An aspartate on a helix of the gammaproteobacterial protein YffB supplied the only salt bridge to our starting design, a 70-residue minibinder. Every structure and outcome you will hear about was computed, and none was confirmed by experiment.

The target sequence was: MTTTLYGIKNCDTVKKARKWLEENTIDYTFHDFRVDGINADMITGWLQQQPVEKLVNKRSTTWKQLSDDDKNNLSDTSAISLCVAHETLVKRPVLDHNGDIHLGFKAADYTAIFGK

The binder began as: GPSAESLAELSEEEASNIVDSFLNELEKNGVELSDDSVLALFKRLYARGNPERLFEMYKRKAEERRRAAQ

Predicted structure:
């Protein structure tokens, strides 16, 4: 049984997810992109379960500042490159629970995932 | 059995262009992927195009590029 939560420490949704996990006594590892890194293999692995349009946060300021070419030509390969270059493009948090990848945080979703 | 389209193979030229474009994208952006990640990605993107063949071609071309850079 392994649970890893990925994100950016000071992101509001990441903080909410961590609080939920701790209040429910879930043993987990936190992976902070800005401390522990982000690489292409991580993004590629998540894309096996989650489509580009869910993984890339198009509501982010970073997305809005990308060139028209990057926005209009988004593919799996370019999403990998962009997310490694700009970690804030990743929809956060990413939950890896026993190899199952979940994006974002809602308490009801976590309750179902962890059987609480 | 599988349909002719599910068994359709890319021409040598099509496969070579796909792999060259992929390698160019990785090099342009300074992206490094493990062999397992490349195979997984090809299986996702080119399931109908014989992703194992693309992966073997990728390994050969990546090695050629490494040798040419020495």
């Amino acid at each position: 049984m392994t649970t890893t939560l990925y994100g950016i420490k000071n992101c509001d949704t990441v903080k909410k997810a961590r609080k939920w996990l701790e209040e429910n006594t879930i043993d987990y590892t936190f992976h902070d992109f800005r401390v522990d890194g982000i690489n292409a293999d991580m993004i590629t692995g998540w894309l096996q379960q989650q489509p580009v349009e869910k993984l890339v946060n198009k509501r982010s300021t970073t997305w809005k500042q990308l060139s028209d070419d990057d926005k209009n030509n988004l593919s799996d390969t370019s999403a990998i490159s962009l997310c490694v270059a700009h970690e804030t493009l990743v929809k956060r948090p990413v939950l890896d629970h026993n190899g199952d990848i979940h994006l974002g945080f809602k308490a009801a979703d976590y309750t179902a995932i962890f059987g609480k | 059995g599988p349909s002719a389209e599910s068994l359709a193979e890319l021409s040598e030229e099509e496969a070579s262009n796909i792999v060259d474009s992929f390698l160019n994208e990785l090099e342009k952006n300074g992206v490094e992927l493990s062999d397992d990640s490349v195979l997984a990605l090809f299986k996702r993107l080119y399931a109908r195009g014989n992703p194992e063949r693309l992966f073997e071609m990728y390994k050969r071309k990546a090695e050629e590029r490494r040798r040419a850079a020495q």

That aspartate was the target's Asp76, paired with Arg44 on the binder's third helix. The same binder helix met the target's Asp41, Thr44, Leu47 and Gln48, while the second helix and following loop covered the target's Thr77, Ser81 and Ala40. All mutations were in the binder, each made on the baseline, the best design up to that point.

The first step changed Ala40 to Leu and Arg44 to Ile, and predicted affinity sank far below the baseline. The alanine had rested against the target's Gln48, and the arginine, besides its salt bridge, had hydrogen-bonded to the backbone of the target's Leu47. Isoleucine could make neither bond, and no reliable pose emerged.

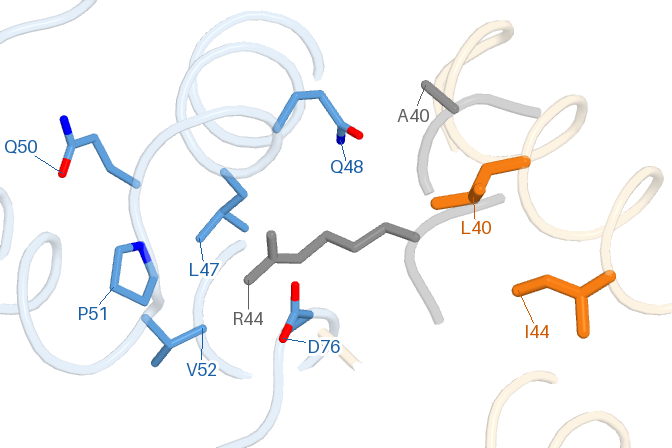
Arg44 to Ile and Ala40 to Leu, overlaid on the earlier pose near target Leu47, Gln48 and Asp76, with old side chains gray, new ones orange and target residues blue. These views use one predicted model apiece and draw its polar contacts as dashes; only those that persist from model to model count as bonds in the text.

With Phe22 to Gln and Arg44 to Gln, the modelled binder held the target far less firmly. Phe22 had only grazed the target's Thr77, so the arginine's lost charge seemed the likelier cause.

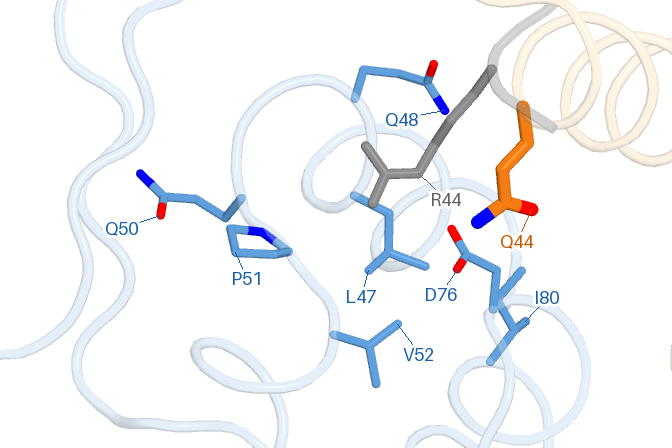
Arg44 to Gln, overlaid on the earlier pose near target Leu47 and Asp76.

For Phe22 to Leu with Ala40 to Glu, the prediction was much weaker binding. One mutation removed a ring beside the target's Thr77 and the other put an acid by its Gln48, but without a trustworthy pose the cause stayed open.

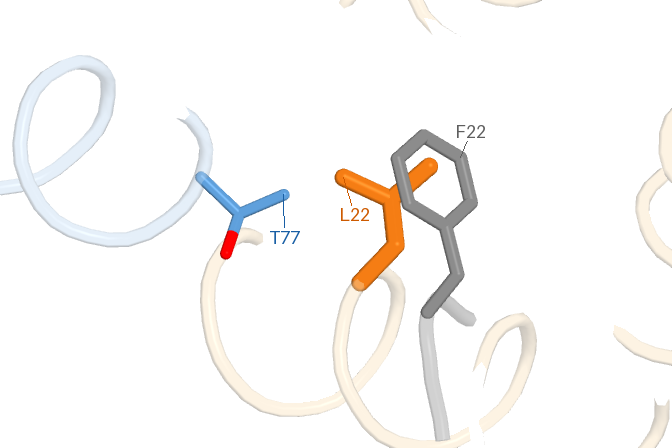
Phe22 to Leu beside target Thr77.

Changing Leu33 and Leu45 both to Asn sent expected affinity far below the baseline. The leucines had lain against the target's Ala40 and Asp76 respectively, and small polar amides presumably replaced that packing poorly.

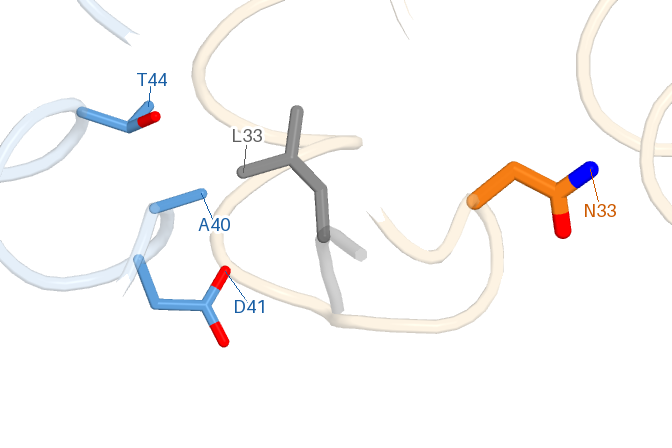
Leu33 to Asn, overlaid on the earlier pose near target Ala40, Asp41 and Thr44.

With Val31 to Ile and Leu45 to Gln, the binder was predicted to hold more firmly, and this became the baseline. In the loop, valine had touched only the target's Ser81, whereas the larger isoleucine also reached Thr77 and Ile80. Gln45 offered the target's Asp76 a hydrogen bond, plausibly suiting a carboxylate better than leucine's hydrocarbon. The binder's Leu41 and Arg44 also gained packing against the target's Ile80 and Asp76. Either mutation could have been responsible.

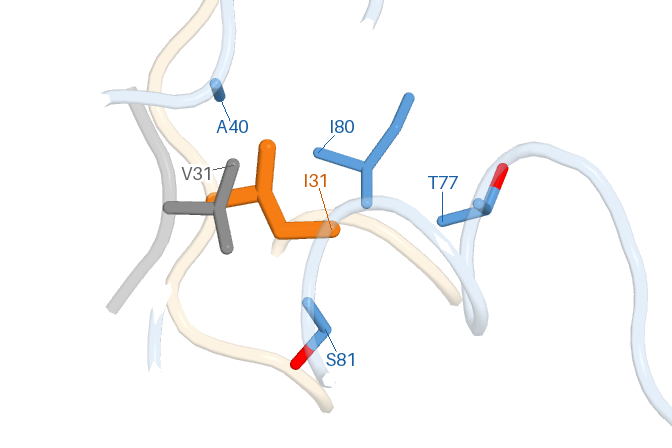
Val31 to Ile among target Thr77, Ile80 and Ser81.

Asn29 to Val with Leu33 to Asn sharply weakened computed binding. Valine could not keep Asn29's hydrogen bond to the target's Ser81, and the leucine against the target's Ala40 was gone again.

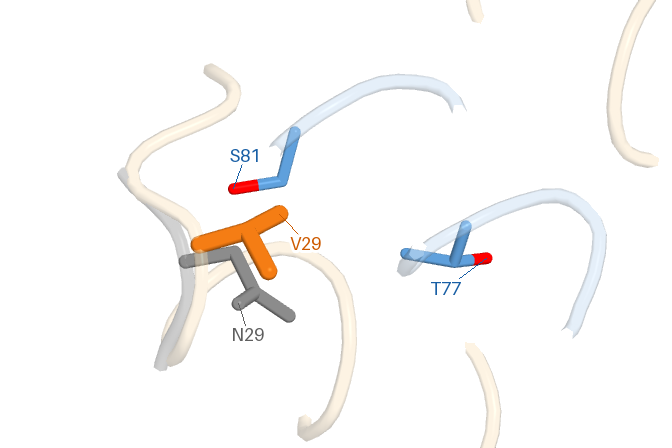
Asn29 to Val, overlaid on the earlier pose near target Thr77 and Ser81.

After Ala40 to Arg and Arg44 to Glu, predicted affinity fell far below the baseline. An acid replacing the partner of the target's Asp76 probably brought repulsion, and a new arginine one turn away evidently could not compensate.

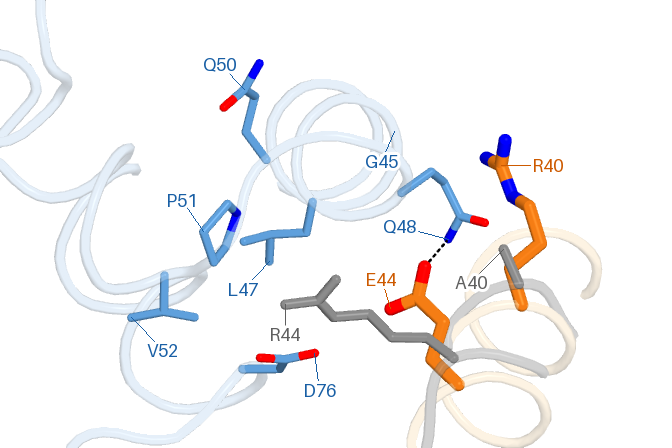
Arg44 to Glu and Ala40 to Arg near target Leu47, Gln48 and Asp76.

With Ser34 to Asn and Leu41 to Met, the modelled grip was far looser. The loop serine had hydrogen-bonded to the target's Asp41, and the leucine had nestled among its Thr44, Asp76 and Ile80. Both swaps were conservative, so shape may have mattered, though no dependable pose showed how.

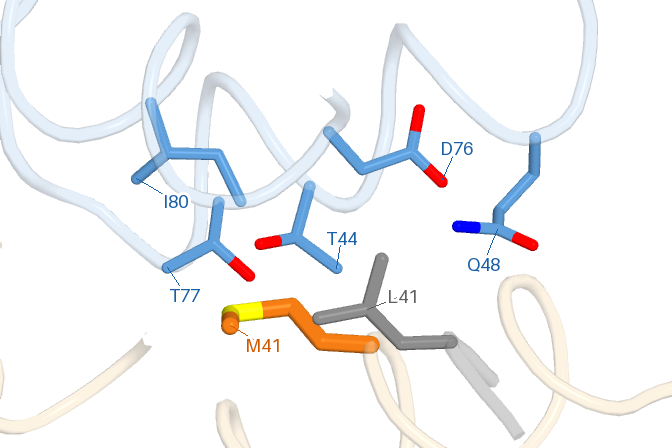
Leu41 to Met, overlaid on the earlier pose near target Thr44, Asp76 and Ile80.

Ala40 to Lys, on its own, improved predicted binding and joined the baseline. Like alanine, lysine leaned on the target's Gln48, while the binder's Ile31 lost touch with the target's Ile80. A long, flexible chain may have covered the glutamine better, but the contacts did not settle it.

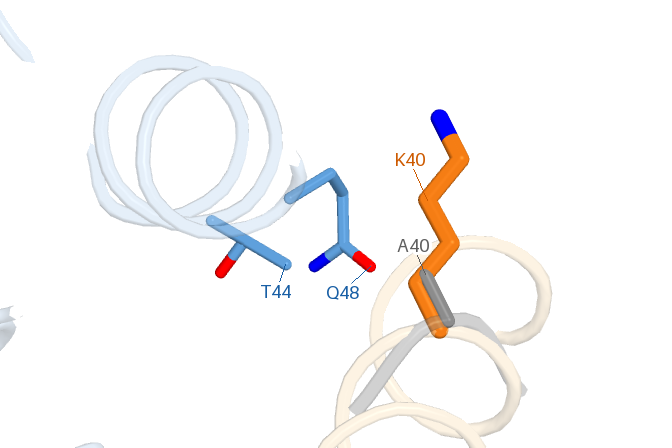
Ala40 to Lys beside target Thr44 and Gln48.

Next came Phe22 to Met with Leu41 to Ala, and expected affinity dropped steeply. In the baseline, Phe22 rested on the target's Thr77, and Leu41 spanned its Thr44, Asp76 and Ile80. Alanine was probably too small to fill that space, although the missing ring could also have contributed.

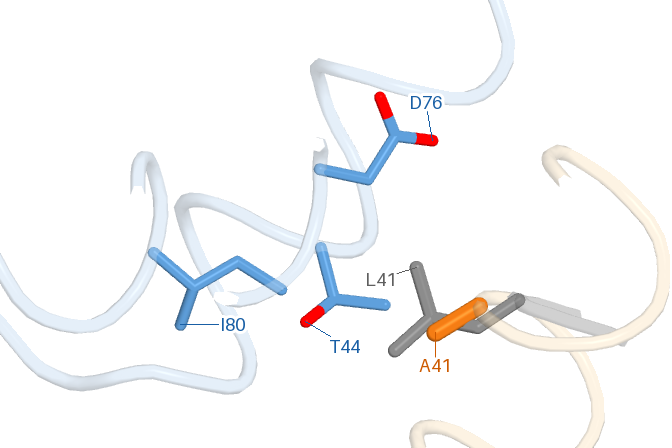
Leu41 to Ala among target Thr44, Asp76 and Ile80.

With Ile31 to Val and Lys40 to Ala, the modelled binder held less firmly. Valine kept the contact with the target's Ser81, but alanine scarcely reached its Gln48, consistent with the benefit of lysine alone.

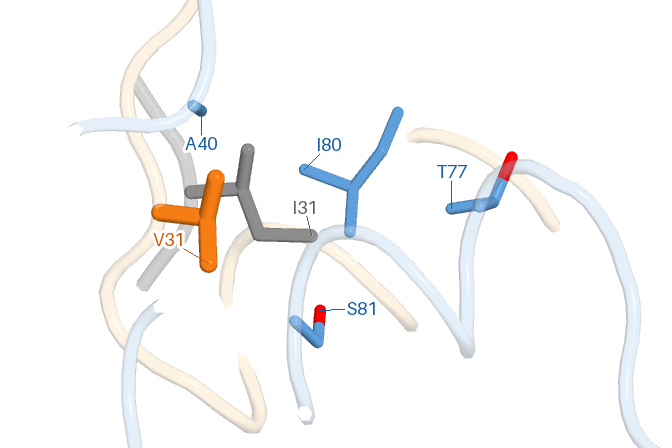
Ile31 to Val near target Thr77, Ile80 and Ser81.

For Asn29 to Gln with Leu33 to Ile, computed binding was greatly weakened, leaving no credible pose. The longer amide may have missed the hydrogen bond to the target's Ser81, or isoleucine, branching nearer the backbone, may have fitted poorly against its Ala40.

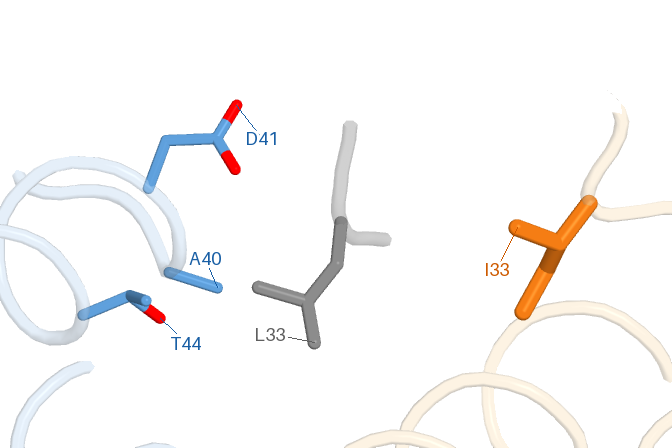
Leu33 to Ile, overlaid on the earlier pose near target Ala40, Asp41 and Thr44.

Asn29 to Leu with Ala47 to Pro raised predicted affinity above the baseline, and both were carried forward. Leucine gave up the hydrogen bond to the target's Ser81 but lay against both that serine and Thr77, suggesting that nonpolar packing could serve instead. Binder position 47 had no lasting target contact before or after, though proline may have stiffened its loop.

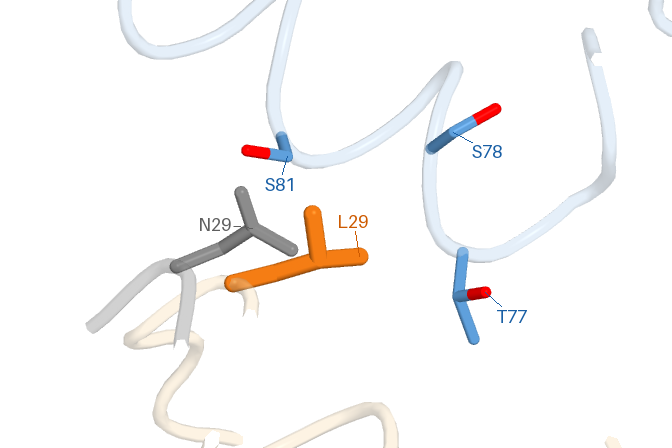
Asn29 to Leu beside target Thr77, Ser78 and Ser81.

With Asp35 to Leu, the binder was predicted to hold about as firmly, and the baseline stayed. Neither side chain at this third-helix position steadily met the target, which probably explained the indifference.

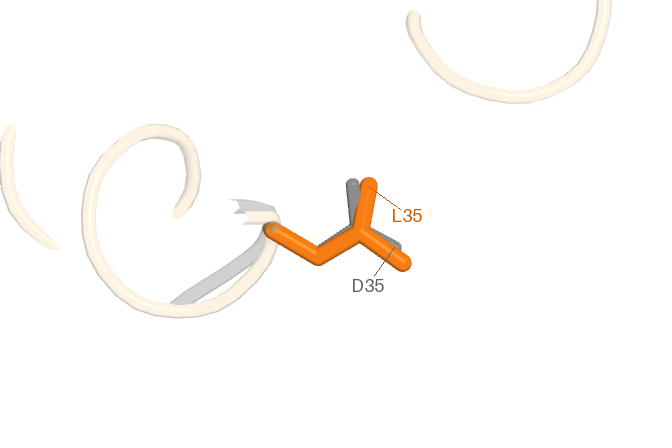
Asp35 to Leu, with no target residue close enough to draw.

Leu33 to Arg with Lys40 to Tyr left predicted binding much weaker. A charge replaced the leucine against the target's Ala40, and a rigid ring replaced the lysine along its Gln48. Either might have spoiled the fit.

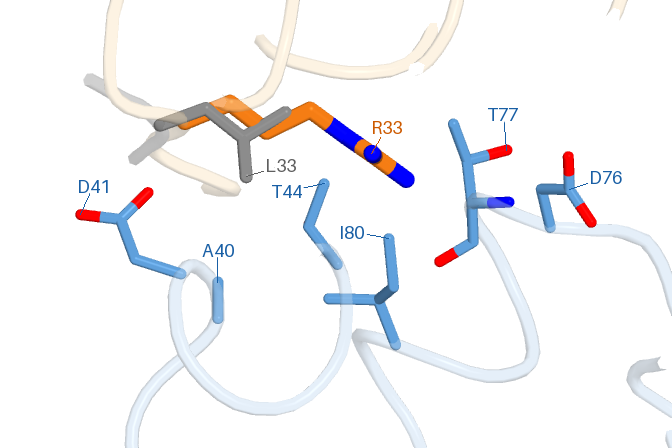
Leu33 to Arg, overlaid on the earlier pose near target Ala40, Thr44 and Ile80.

After Glu13 to Arg and Gln45 to Leu, expected affinity sank below the baseline. Position 13 made no steady contact either way, while position 45 traded its hydrogen bond to the target's Asp76 for simple packing. That pointed toward the glutamine, without excluding an effect of the charge reversal.

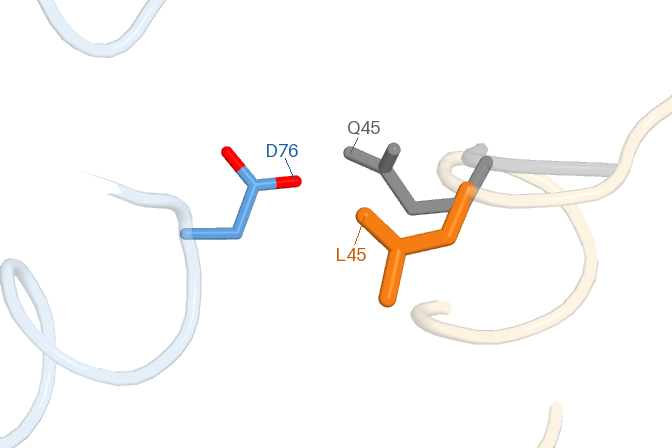
Gln45 to Leu beside target Asp76.

With Glu25 to His and Glu32 to Val, the modelled binder held far less firmly. Histidine only brushed the target's Thr77, where glutamate had packed, and position 32 still just skimmed the target's Ala40. Such small contact changes did not explain so large a loss.

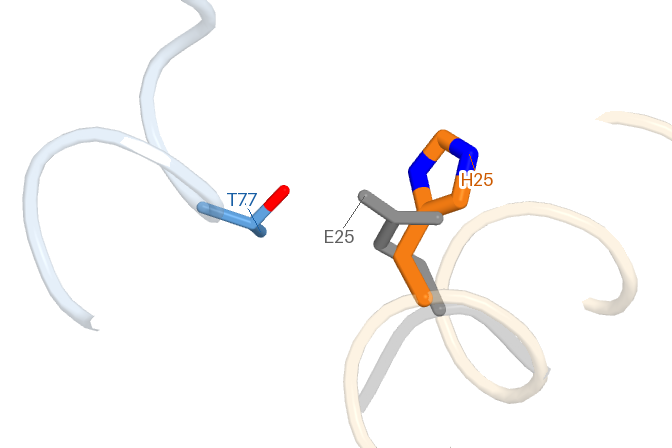
Glu25 to His beside target Thr77.

For Glu25 to Lys with Leu26 to Phe, the prediction was weaker binding. Lysine reached the target's Ser78 as well as Thr77, phenylalanine pressed on its Thr77 and Ile80 where leucine had hardly touched, and the binder's Gln45 added packing on the target's Asp76. Yet the binder's Leu29 lost the target's Thr77 and Ser81, and Ile31 lost Thr77 too, so the newcomers may have crowded out useful neighbours.

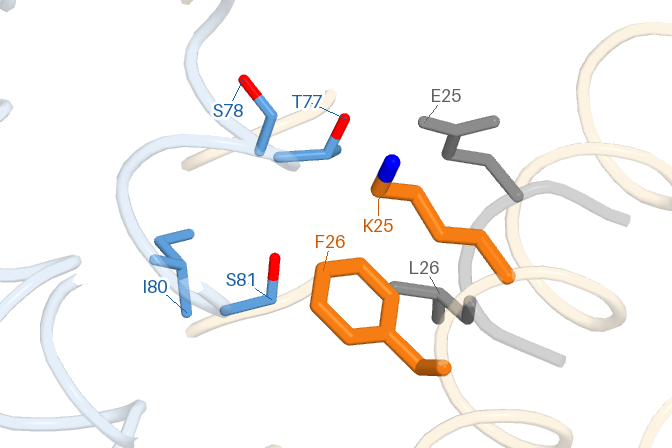
Glu25 to Lys and Leu26 to Phe near target Thr77, Ser78, Ile80 and Ser81.

The best design therefore came from step thirteen, and carried Asn29 to Leu, Val31 to Ile, Ala40 to Lys, Leu45 to Gln and Ala47 to Pro. It was predicted to bind far better than the start, through a confidently modelled interface.

Its sequence was: GPSAESLAELSEEEASNIVDSFLNELEKLGIELSDDSVLKLFKRQYPRGNPERLFEMYKRKAEERRRAAQ

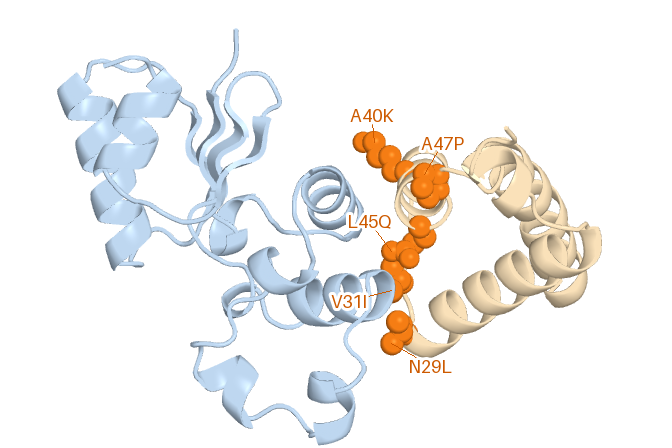
The whole final complex, with the target pale blue, the binder pale orange and side chains differing from the start as orange spheres.

So what did this target want? On the binder's third helix, the predictions favored Arg44 and Gln45 as charged and hydrogen-bonding partners for the target's Asp76, Leu41 against its Thr44 and Ile80, and Lys40 along its Gln48, the only gain isolated by a single mutation. The favored design kept small hydrogen-bonding residues, Ser34 and Ser37, at the target's Asp41, and nonpolar Leu33 on its Ala40. Aliphatic Leu29 and Ile31 covered the target's Thr77 and Ser81, with the binder's Phe22 and Glu25 alongside.

With the caution that these mutations came in pairs, the predictions argued against replacing the binder's Leu33, Leu41 or Arg44, even conservatively for the leucines, and against adding bulk at positions 25 and 26 at the expense of existing contacts.